# Designing a minibinder for a HepT-like protein

The target is a HepT-like domain-containing protein from Acetobacteraceae. Its binding site is formed by helices and nearby loops, where hydrophobic side chains lie among charged ones.

Target sequence: MTESPVAPDPRWTPIQRLRDAAIDDLSLAISLWDEHSAAAPGRGRRIEEKAIQKCLQDAYASMEQVMLRMLAYAGDPKPVGSNWHEDLLVMAINPSRGRPAFARHLHAELDELRRFRHVAVHGYIGFKLIRAAPAVEAARRLLAELPAAFDAFGRDFGLLPPST

Starting minibinder, 63 residues: SDVREEIEELQEEFAEILEEKERLIEEAKEAGDEEGEEEHKNEYDEVLADYLRILRALLAQAQ

Predicted complex (target, then binder):
């Protein structure tokens, strides 16, 4: 009979850092969006728009690194091909032989950020901030619910001790 | 407040830098210079990252 773990598995540390980075970026994006929407037009508004865009992109980039690590820890194959970003999200929110699903109930919100990052990466010129509104709404729910989703995955995969 | 003035000054400084990077990106794109376009996009992203790092530090001081 083995003793229950008292501390997180060391493999959780990189996941935790990426989680915290994503949450910090989502939080700042929402704050900047709310301030930008309330403010009068001015010179600083372009950099606020670009900062919001950057935060949302970076938050999703961190989430992709989480999903890639979760797949790797489970021995799942990495997605390949031109649709690998979409395939990665689909793989992560569904269980495999070696791991539980991650954040399945947040699939729509994660997909909204994926779509936003795709548009933002390819549309440096001509991108309009109003197109970020759905991504900001998704970010609000993600900010509220991602911590619990990470904890659930960590416990179910055996990287975190059981909740008491 | 003093932090709000510092943020506004930061925004003005970085807005000028970003405008120049945007011009360089557009010029490289119009010229078909793929290597130049990628280089300037990377510089643009670095400027934004620097802005956000400093902004976070200023916001932390206000707490």
């Amino acid at each position: 009979m083995t003793e229950s773990p008292v501390a997180p598995d060391p493999r959780w540390t990189p996941i935790q850092r990426l989680r915290d980075a994503a949450i910090d970026d989502l939080s700042l994006a929402i704050s900047l969006w709310d301030e930008h929407s309330a403010a009068a037009p001015g010179r600083g508004r372009r950099i606020e728009e670009k900062a919001i865009q950057k935060c949302l992109q970076d938050a999703y980039a961190s989430m992709e690194q989480v999903m890639l690590r979760m797949l790797a820890y489970a021995g799942d194959p990495k997605p390949v091909g031109s649709n690998w970003h979409e395939d990665l999200l689909v793989m992560a929110i569904n269980p495999s032989r070696g791991r539980p699903a991650f954040a399945r109930h947040l699939h729509a919100e994660l997909d909204e950020l994926r779509r936003f990052r795709h548009v933002a990466v390819h549309g440096y010129i001509g991108f309009k901030l109003i197109r970020a509104a759905p991504a900001v709404e998704a970010a609000r729910r993600l900010l509220a619910e991602l911590p619990a989703a990470f904890d659930a995955f960590g416990r179910d995969f055996g990287l975190l001790p059981p909740s008491t | 407040s003093d932090v709000r003035e510092e943020i506004e000054e930061l925004q003005e400084e970085f807005a000028e830098i970003l405008e120049e990077k945007e011009r360089l990106i557009e010029e490289a794109k119009e010229a078909g210079d793929e290597e130049g376009e990628e280089e300037h996009k990377n510089e643009y992203d670095e400027v934004l990252a620097d802005y956000l790092r400093i902004l976070r530090a200023l916001l932390a001081q206000a707490q």

The binder meets the site with two helices. At the start, helix 1 lies against target R43, G44, R46 and I47, while helix 2 covers target I47, K50, A51, K54 and C55 and reaches D25, L28 and Y124. All structures and binding effects here come from computation, and only experiments could confirm them.

## L52R

What happens when arginine replaces leucine 52 in the binder's second helix?

L52R brings a large predicted loss. The leucine rests against target K54 and C55, whereas the candidate cannot be placed reliably on the target. Arginine probably sacrifices hydrophobic packing while bringing a positive charge close to that lysine.

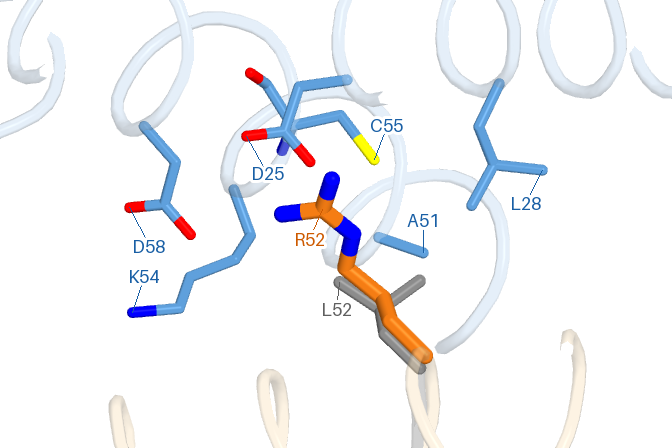
L52R overlaid on the earlier design's pose, with the old side chain in gray, the new one in orange and target D25, L28, A51, K54, C55 and D58 in blue. Each close-up shows one of several predicted models, with close polar atoms joined by dashes; the discussion ignores those that don't recur across predictions.

## E22R+K29G

How does the binder fare with E22R+K29G, both in helix 1?

The pair is predicted to impair binding severely. Binder E22 originally forms a salt bridge with target R46, and binder K29 has no lasting contact. With both mutations, the binding arrangement becomes uncertain. Charge reversal could cause repulsion and glycine could loosen the helix, but their effects cannot be separated here.

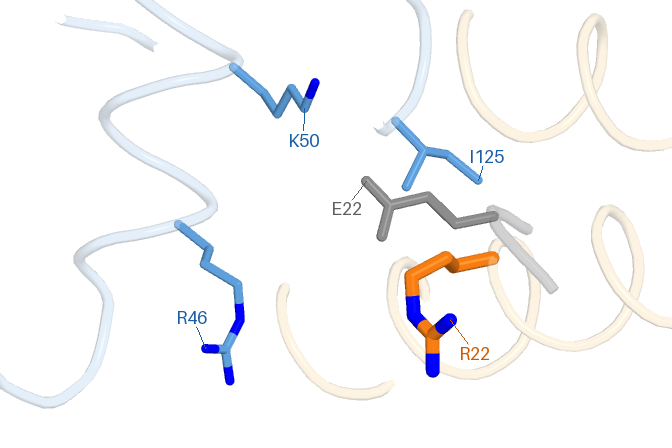
E22R with target R46, K50 and I125.

## E19S

What does E19S, a change from glutamate to serine in helix 1, do to binding?

The predicted effect is negative. The glutamate only grazes target R43, and serine makes no consistent contact. Binder F14 also loses its packing against target I47. A negative charge near the target's arginines may help position the helix even without a firm salt bridge.

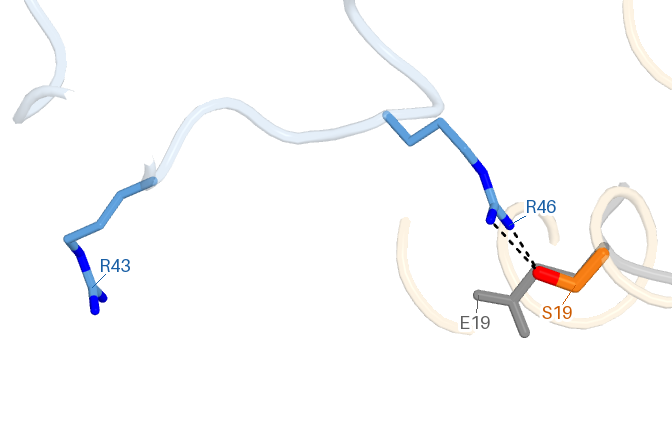
E19S with target R43 and R46.

## E12A

How does E12A, which trims another helix 1 glutamate, compare with the starting design?

Predicted binding is essentially unchanged, and the mutation is not kept. Glutamate and alanine both brush target R43, which suggests that this particular charge contributes little.

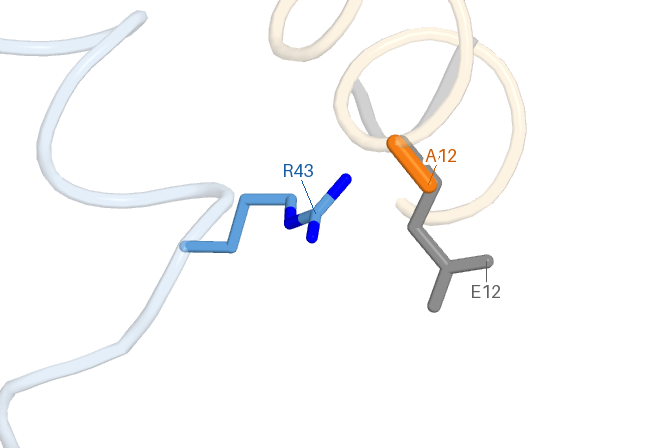
E12A beside target R43.

## Q11R+L52T

What follows from combining Q11R in helix 1 with L52T in helix 2?

The result is a predicted loss. Binder Q11 lies against target G44 and I47, while arginine contacts I47 and forms a salt bridge with E48. At binder position 52, threonine touches target L28 and A51 in place of K54 and C55. Elsewhere, binder E19 pairs with target R43, and binder L55 meets target L32.

New contacts therefore do not guarantee a better design. Losing leucine's hydrophobic bulk may outweigh them, although neither mutation is tested alone.

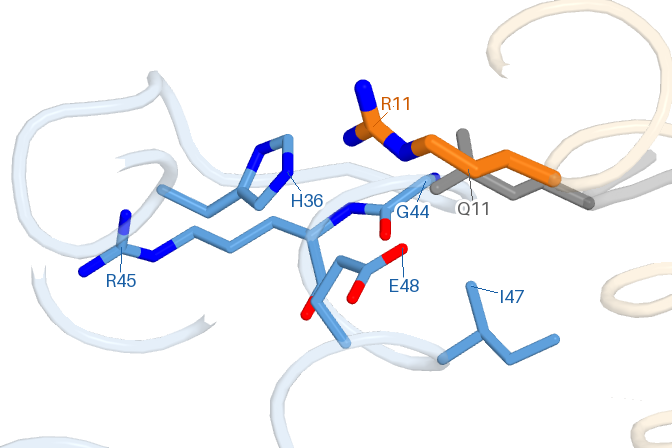
Q11R with target H36, G44, R45, I47 and E48.

## L48F

How does the interface respond to L48F, which adds an aromatic ring to helix 2?

L48F is predicted to impair binding. Leucine sits against target K50 and K54, whose long hydrocarbon stems can offer a nonpolar surface. The phenylalanine candidate has no dependable placement, perhaps because the larger, rigid ring fits that surface poorly.

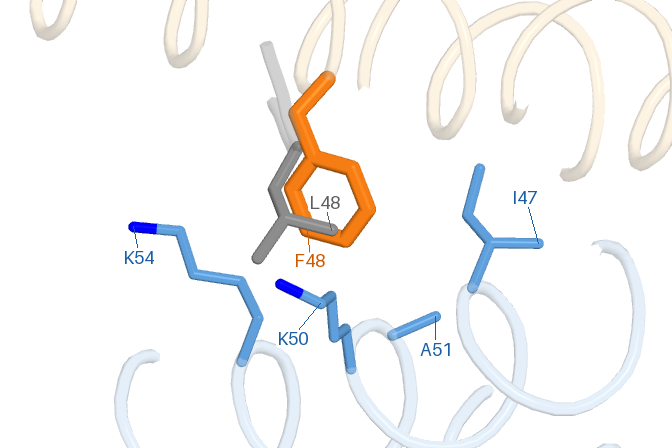
L48F among target I47, K50, A51 and K54.

## Q11E+Y51F

What is the effect of Q11E in helix 1 together with Y51F in helix 2?

The predicted effect is neutral, so neither is retained. Binder E11 keeps glutamine's contact with target I47 but trades G44 for the similarly charged E48. Binder F51 covers target I47 and A51 just as tyrosine does, suggesting that the hydroxyl is dispensable in this combination.

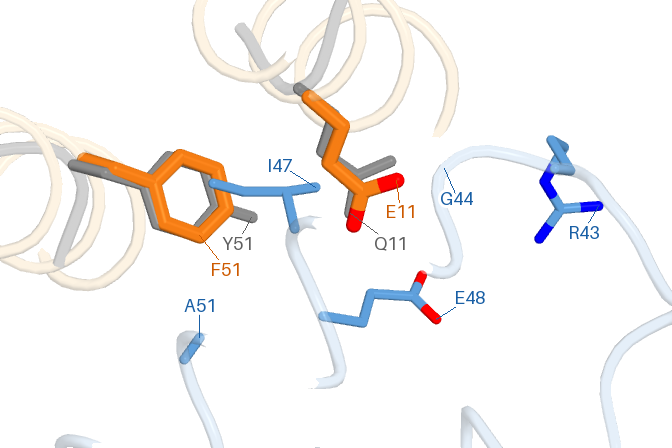
Q11E+Y51F with target R43, G44, I47, E48 and A51.

## L59Q

Does L59Q, near the end of helix 2, make a difference?

It produces a predicted loss. Leucine makes only glancing contact with target L28, yet with glutamine the model no longer places the binder with confidence. Reduced hydrophobic cover of L28 is a possible cause, though so light a contact hardly explains the result.

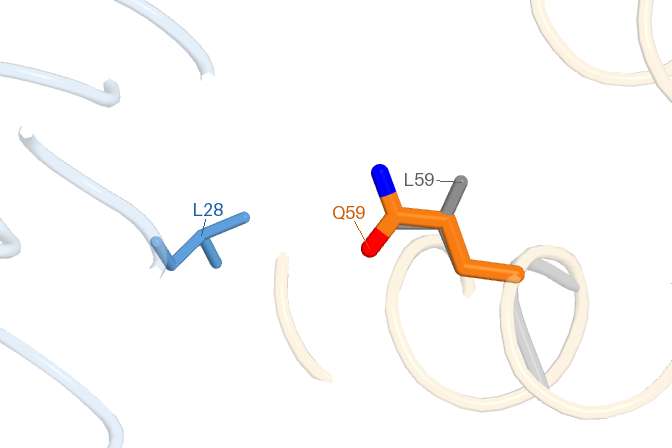
L59Q beside target L28.

## F14Y+A49S

What happens when F14Y+A49S adds a hydroxyl group to each helix?

This pair gives a predicted gain and replaces the starting sequence as the best design so far. Binder Y14 touches target I47 more lightly than phenylalanine does, and binder S49 skims target K54 much like alanine. Meanwhile, binder L52 gains packing against target A51.

Helix 2 may settle more favorably, but the mutated residues' own contacts do not explain the gain. Neither can take sole credit, and both are carried forward.

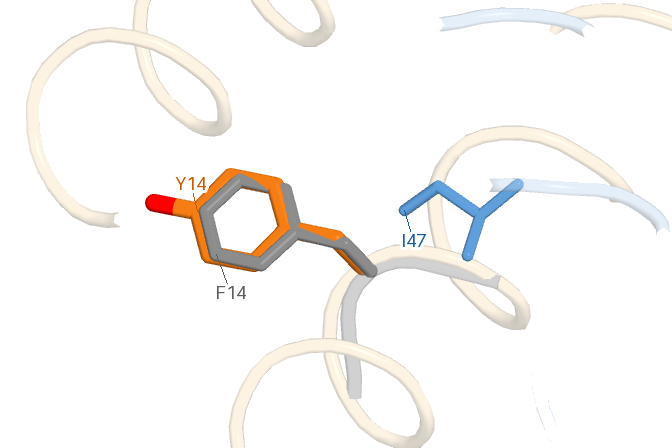
F14Y beside target I47.

## Q11H

On this updated binder, how does Q11H in helix 1 perform?

Its predicted effect is negative. Glutamine contacts target G44 and I47, whereas histidine contacts I47 and E48. The ring may follow the surface around the target's glycine less well than a flexible amide side chain.

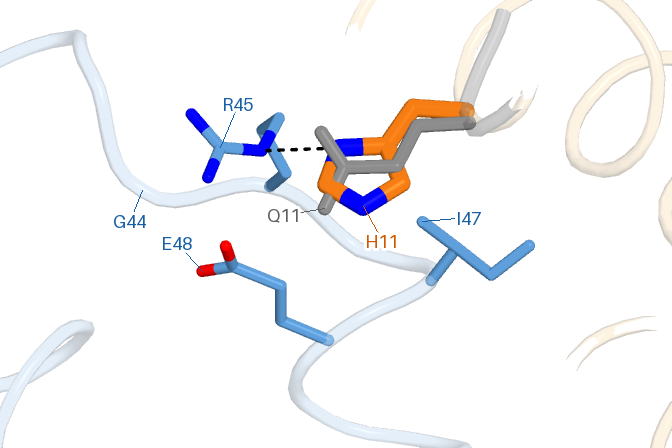
Q11H with target G44, R45, I47 and E48.

## Q11E+A15S

What comes of Q11E+A15S, two mutations about a turn apart in helix 1?

There is no clear predicted gain or loss, and the best design so far stays in place. Binder E11 retains target I47, loses G44 and lies near the negative E48. Binder S15 lightly touches target G44 as well as the I47 that alanine brushes. The two effects might be small or might cancel.

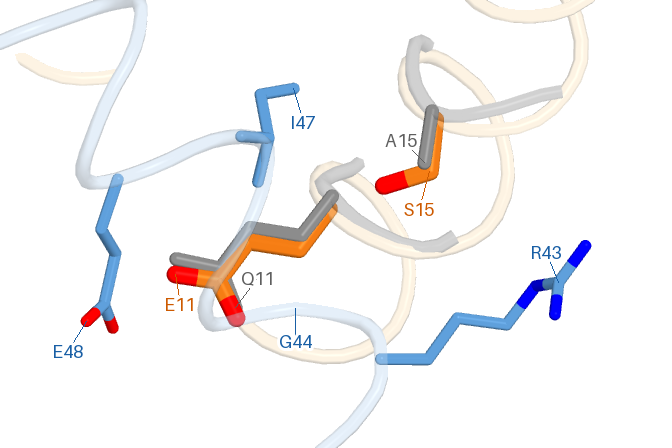
Q11E+A15S with target R43, G44, I47 and E48.

## L48H

How does helix 2 respond to the polar ring introduced by L48H?

A large predicted loss follows. Leucine's packing against target K50 and K54 gives way to a complex too uncertain to interpret. Histidine changes both shape and polarity, which may explain why it fares poorly against the lysine stems.

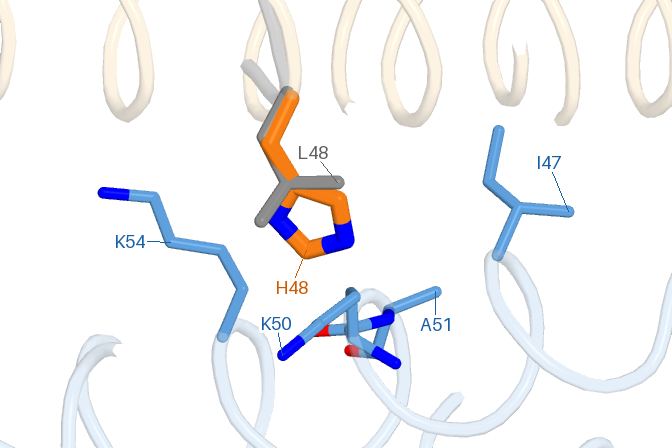
L48H overlaid on the earlier design's pose, with target I47, K50, A51 and K54.

## L48E

What about L48E, which puts a negative charge at the same position?

The predicted effect is strongly negative. Glutamate might seem a natural partner for target K50 and K54, the lysines that leucine contacts, but no trustworthy bound arrangement emerges. Together with the phenylalanine and histidine candidates, this suggests that the spot needs a well-fitting aliphatic side chain more than an opposite charge.

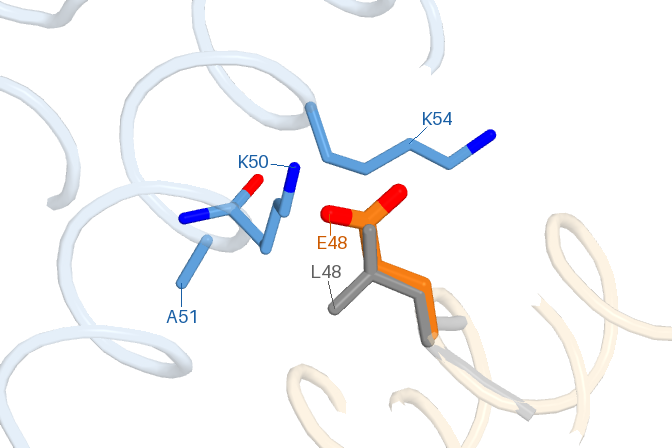
L48E overlaid on the earlier design's pose, with target K50, A51 and K54.

## L59R

What does a long, positively charged side chain do near the end of helix 2 in L59R?

L59R is predicted to improve binding and joins F14Y+A49S in the best design so far. Where leucine scarcely reaches target L28, arginine lies against it and forms a salt bridge with target E35. Binder L55 also gains contact with target L32.

Arginine plausibly serves two purposes, covering a hydrophobic residue with its stem and reaching an acid with its tip. The shorter, uncharged glutamine tried earlier cannot offer that combination.

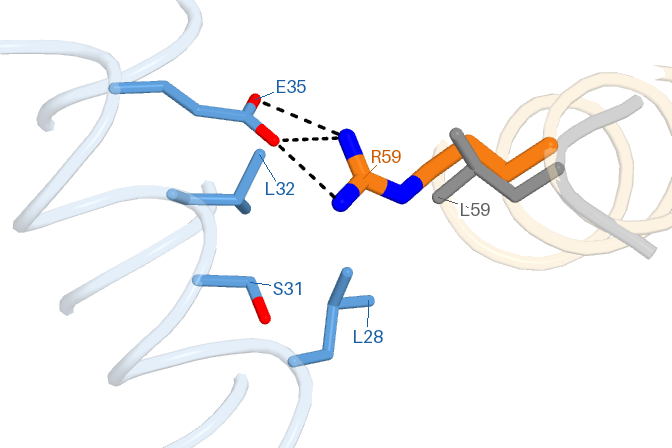
L59R with target L28, S31, L32 and E35.

## Q11E

How does Q11E behave as the only change to the binder that now carries R59?

Here it causes a predicted loss. In the best design so far, binder Q11 contacts target G44 and I47 and also hydrogen-bonds to E48. Glutamate keeps only the I47 packing and puts a negative charge beside E48.

Replacing a hydrogen-bond donor with a repelling acid is the likely cost. The earlier, neutral Q11E candidates have no such bond to lose and each carries a second mutation, either of which could account for the difference.

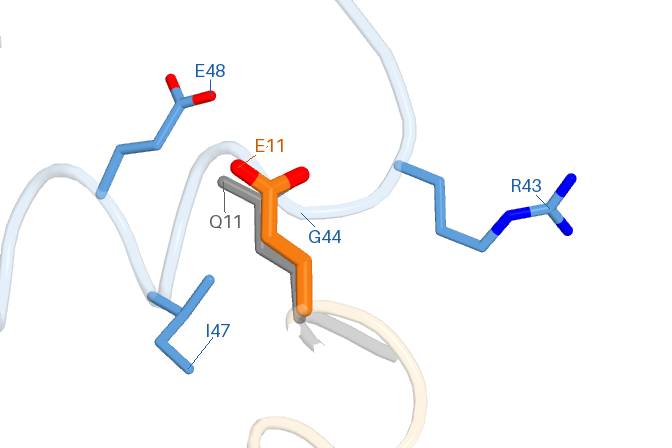
Q11E with target R43, G44, I47 and E48.

## E16V

What changes when E16V places a branched hydrophobic residue in helix 1?

Binding is predicted to stay about the same, and valine is not adopted. Although binder E16 pairs with target R43 in the starting design, it has no stable contact in the best design so far, so there is probably little to lose. Valine just grazes R43, and binder E26 loses contact with target I125 at no evident net cost.

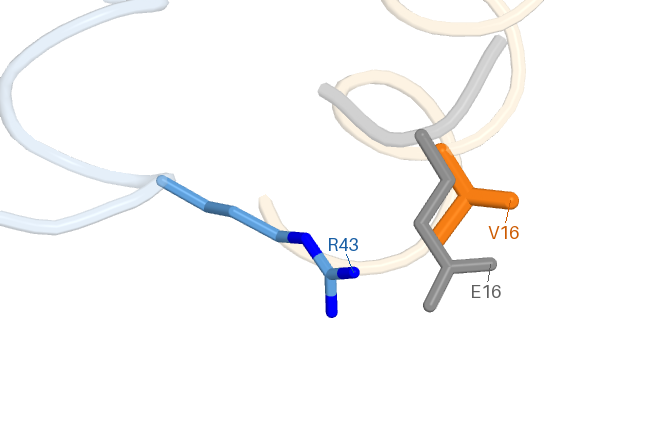
E16V beside target R43.

## K21L+Y51F

How does K21L in helix 1 combine with Y51F in helix 2?

The combination is predicted to impair binding greatly. Neither lysine nor leucine at binder position 21 holds a target contact, and both rings at position 51 rest on target I47. However, binder E22 loses its salt bridge with target K50, its partner in the best design so far.

The earlier neutral result for Q11E+Y51F hints at an indirect effect of K21L, but the backgrounds differ and neither mutation is isolated.

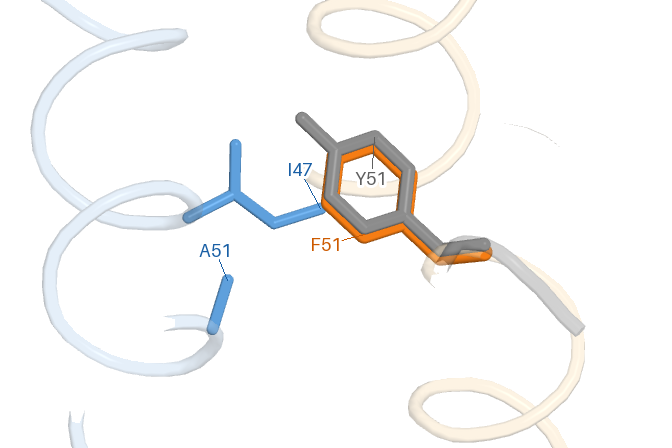
Y51F with target I47 and A51.

## The resulting design

The best design overall is F14Y+A49S+L59R, with a large predicted gain over the start and a confidently modelled interface.

Final sequence: SDVREEIEELQEEYAEILEEKERLIEEAKEAGDEEGEEEHKNEYDEVLSDYLRILRALRAQAQ

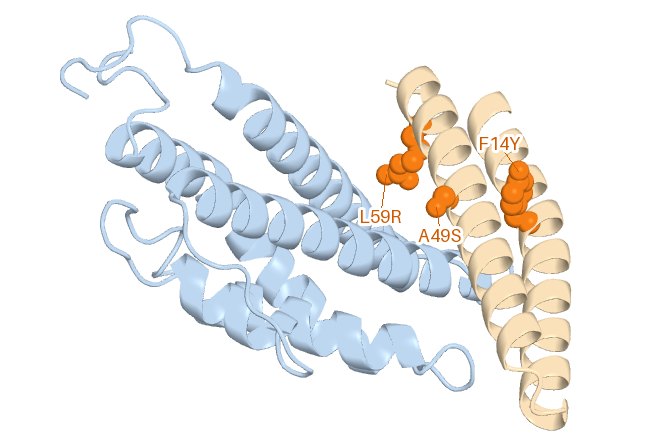
The whole final complex, with the target in pale blue, the binder in pale orange and the side chains changed by F14Y+A49S+L59R as orange spheres.

## What this target wants from a binder

The predictions favor a hydrophobic center on helix 2, with binder L48 against target K50 and K54, and binder L52 against target A51, K54 and C55. Nearby, binder L18 and Y51 cover target I47, and binder L55 meets target L32.

Around that center, they favor long polar side chains that both pack and pair: glutamine at binder position 11 for target G44, I47 and E48, and arginine at position 59 for target L28 and E35. Binder Y14 and S49 are supported only as a pair. The final model also has salt bridges from binder E19, E22, D45 and R56 to target R46, K50, K54 and D25, respectively, while binder E26, K41 and Y44 rest on the target loop at Y124 and I125. Several of these positions are never mutated, so their importance is untested.

The predictions argue against rings or an acid at binder position 48, arginine at 52, glutamine at 59, serine at 19, and histidine or glutamate at 11. They also disfavor E22R+K29G, Q11R+L52T and K21L+Y51F. Overall, they favor keeping the central leucines, even beside the target's lysines, and placing complementary charges around them.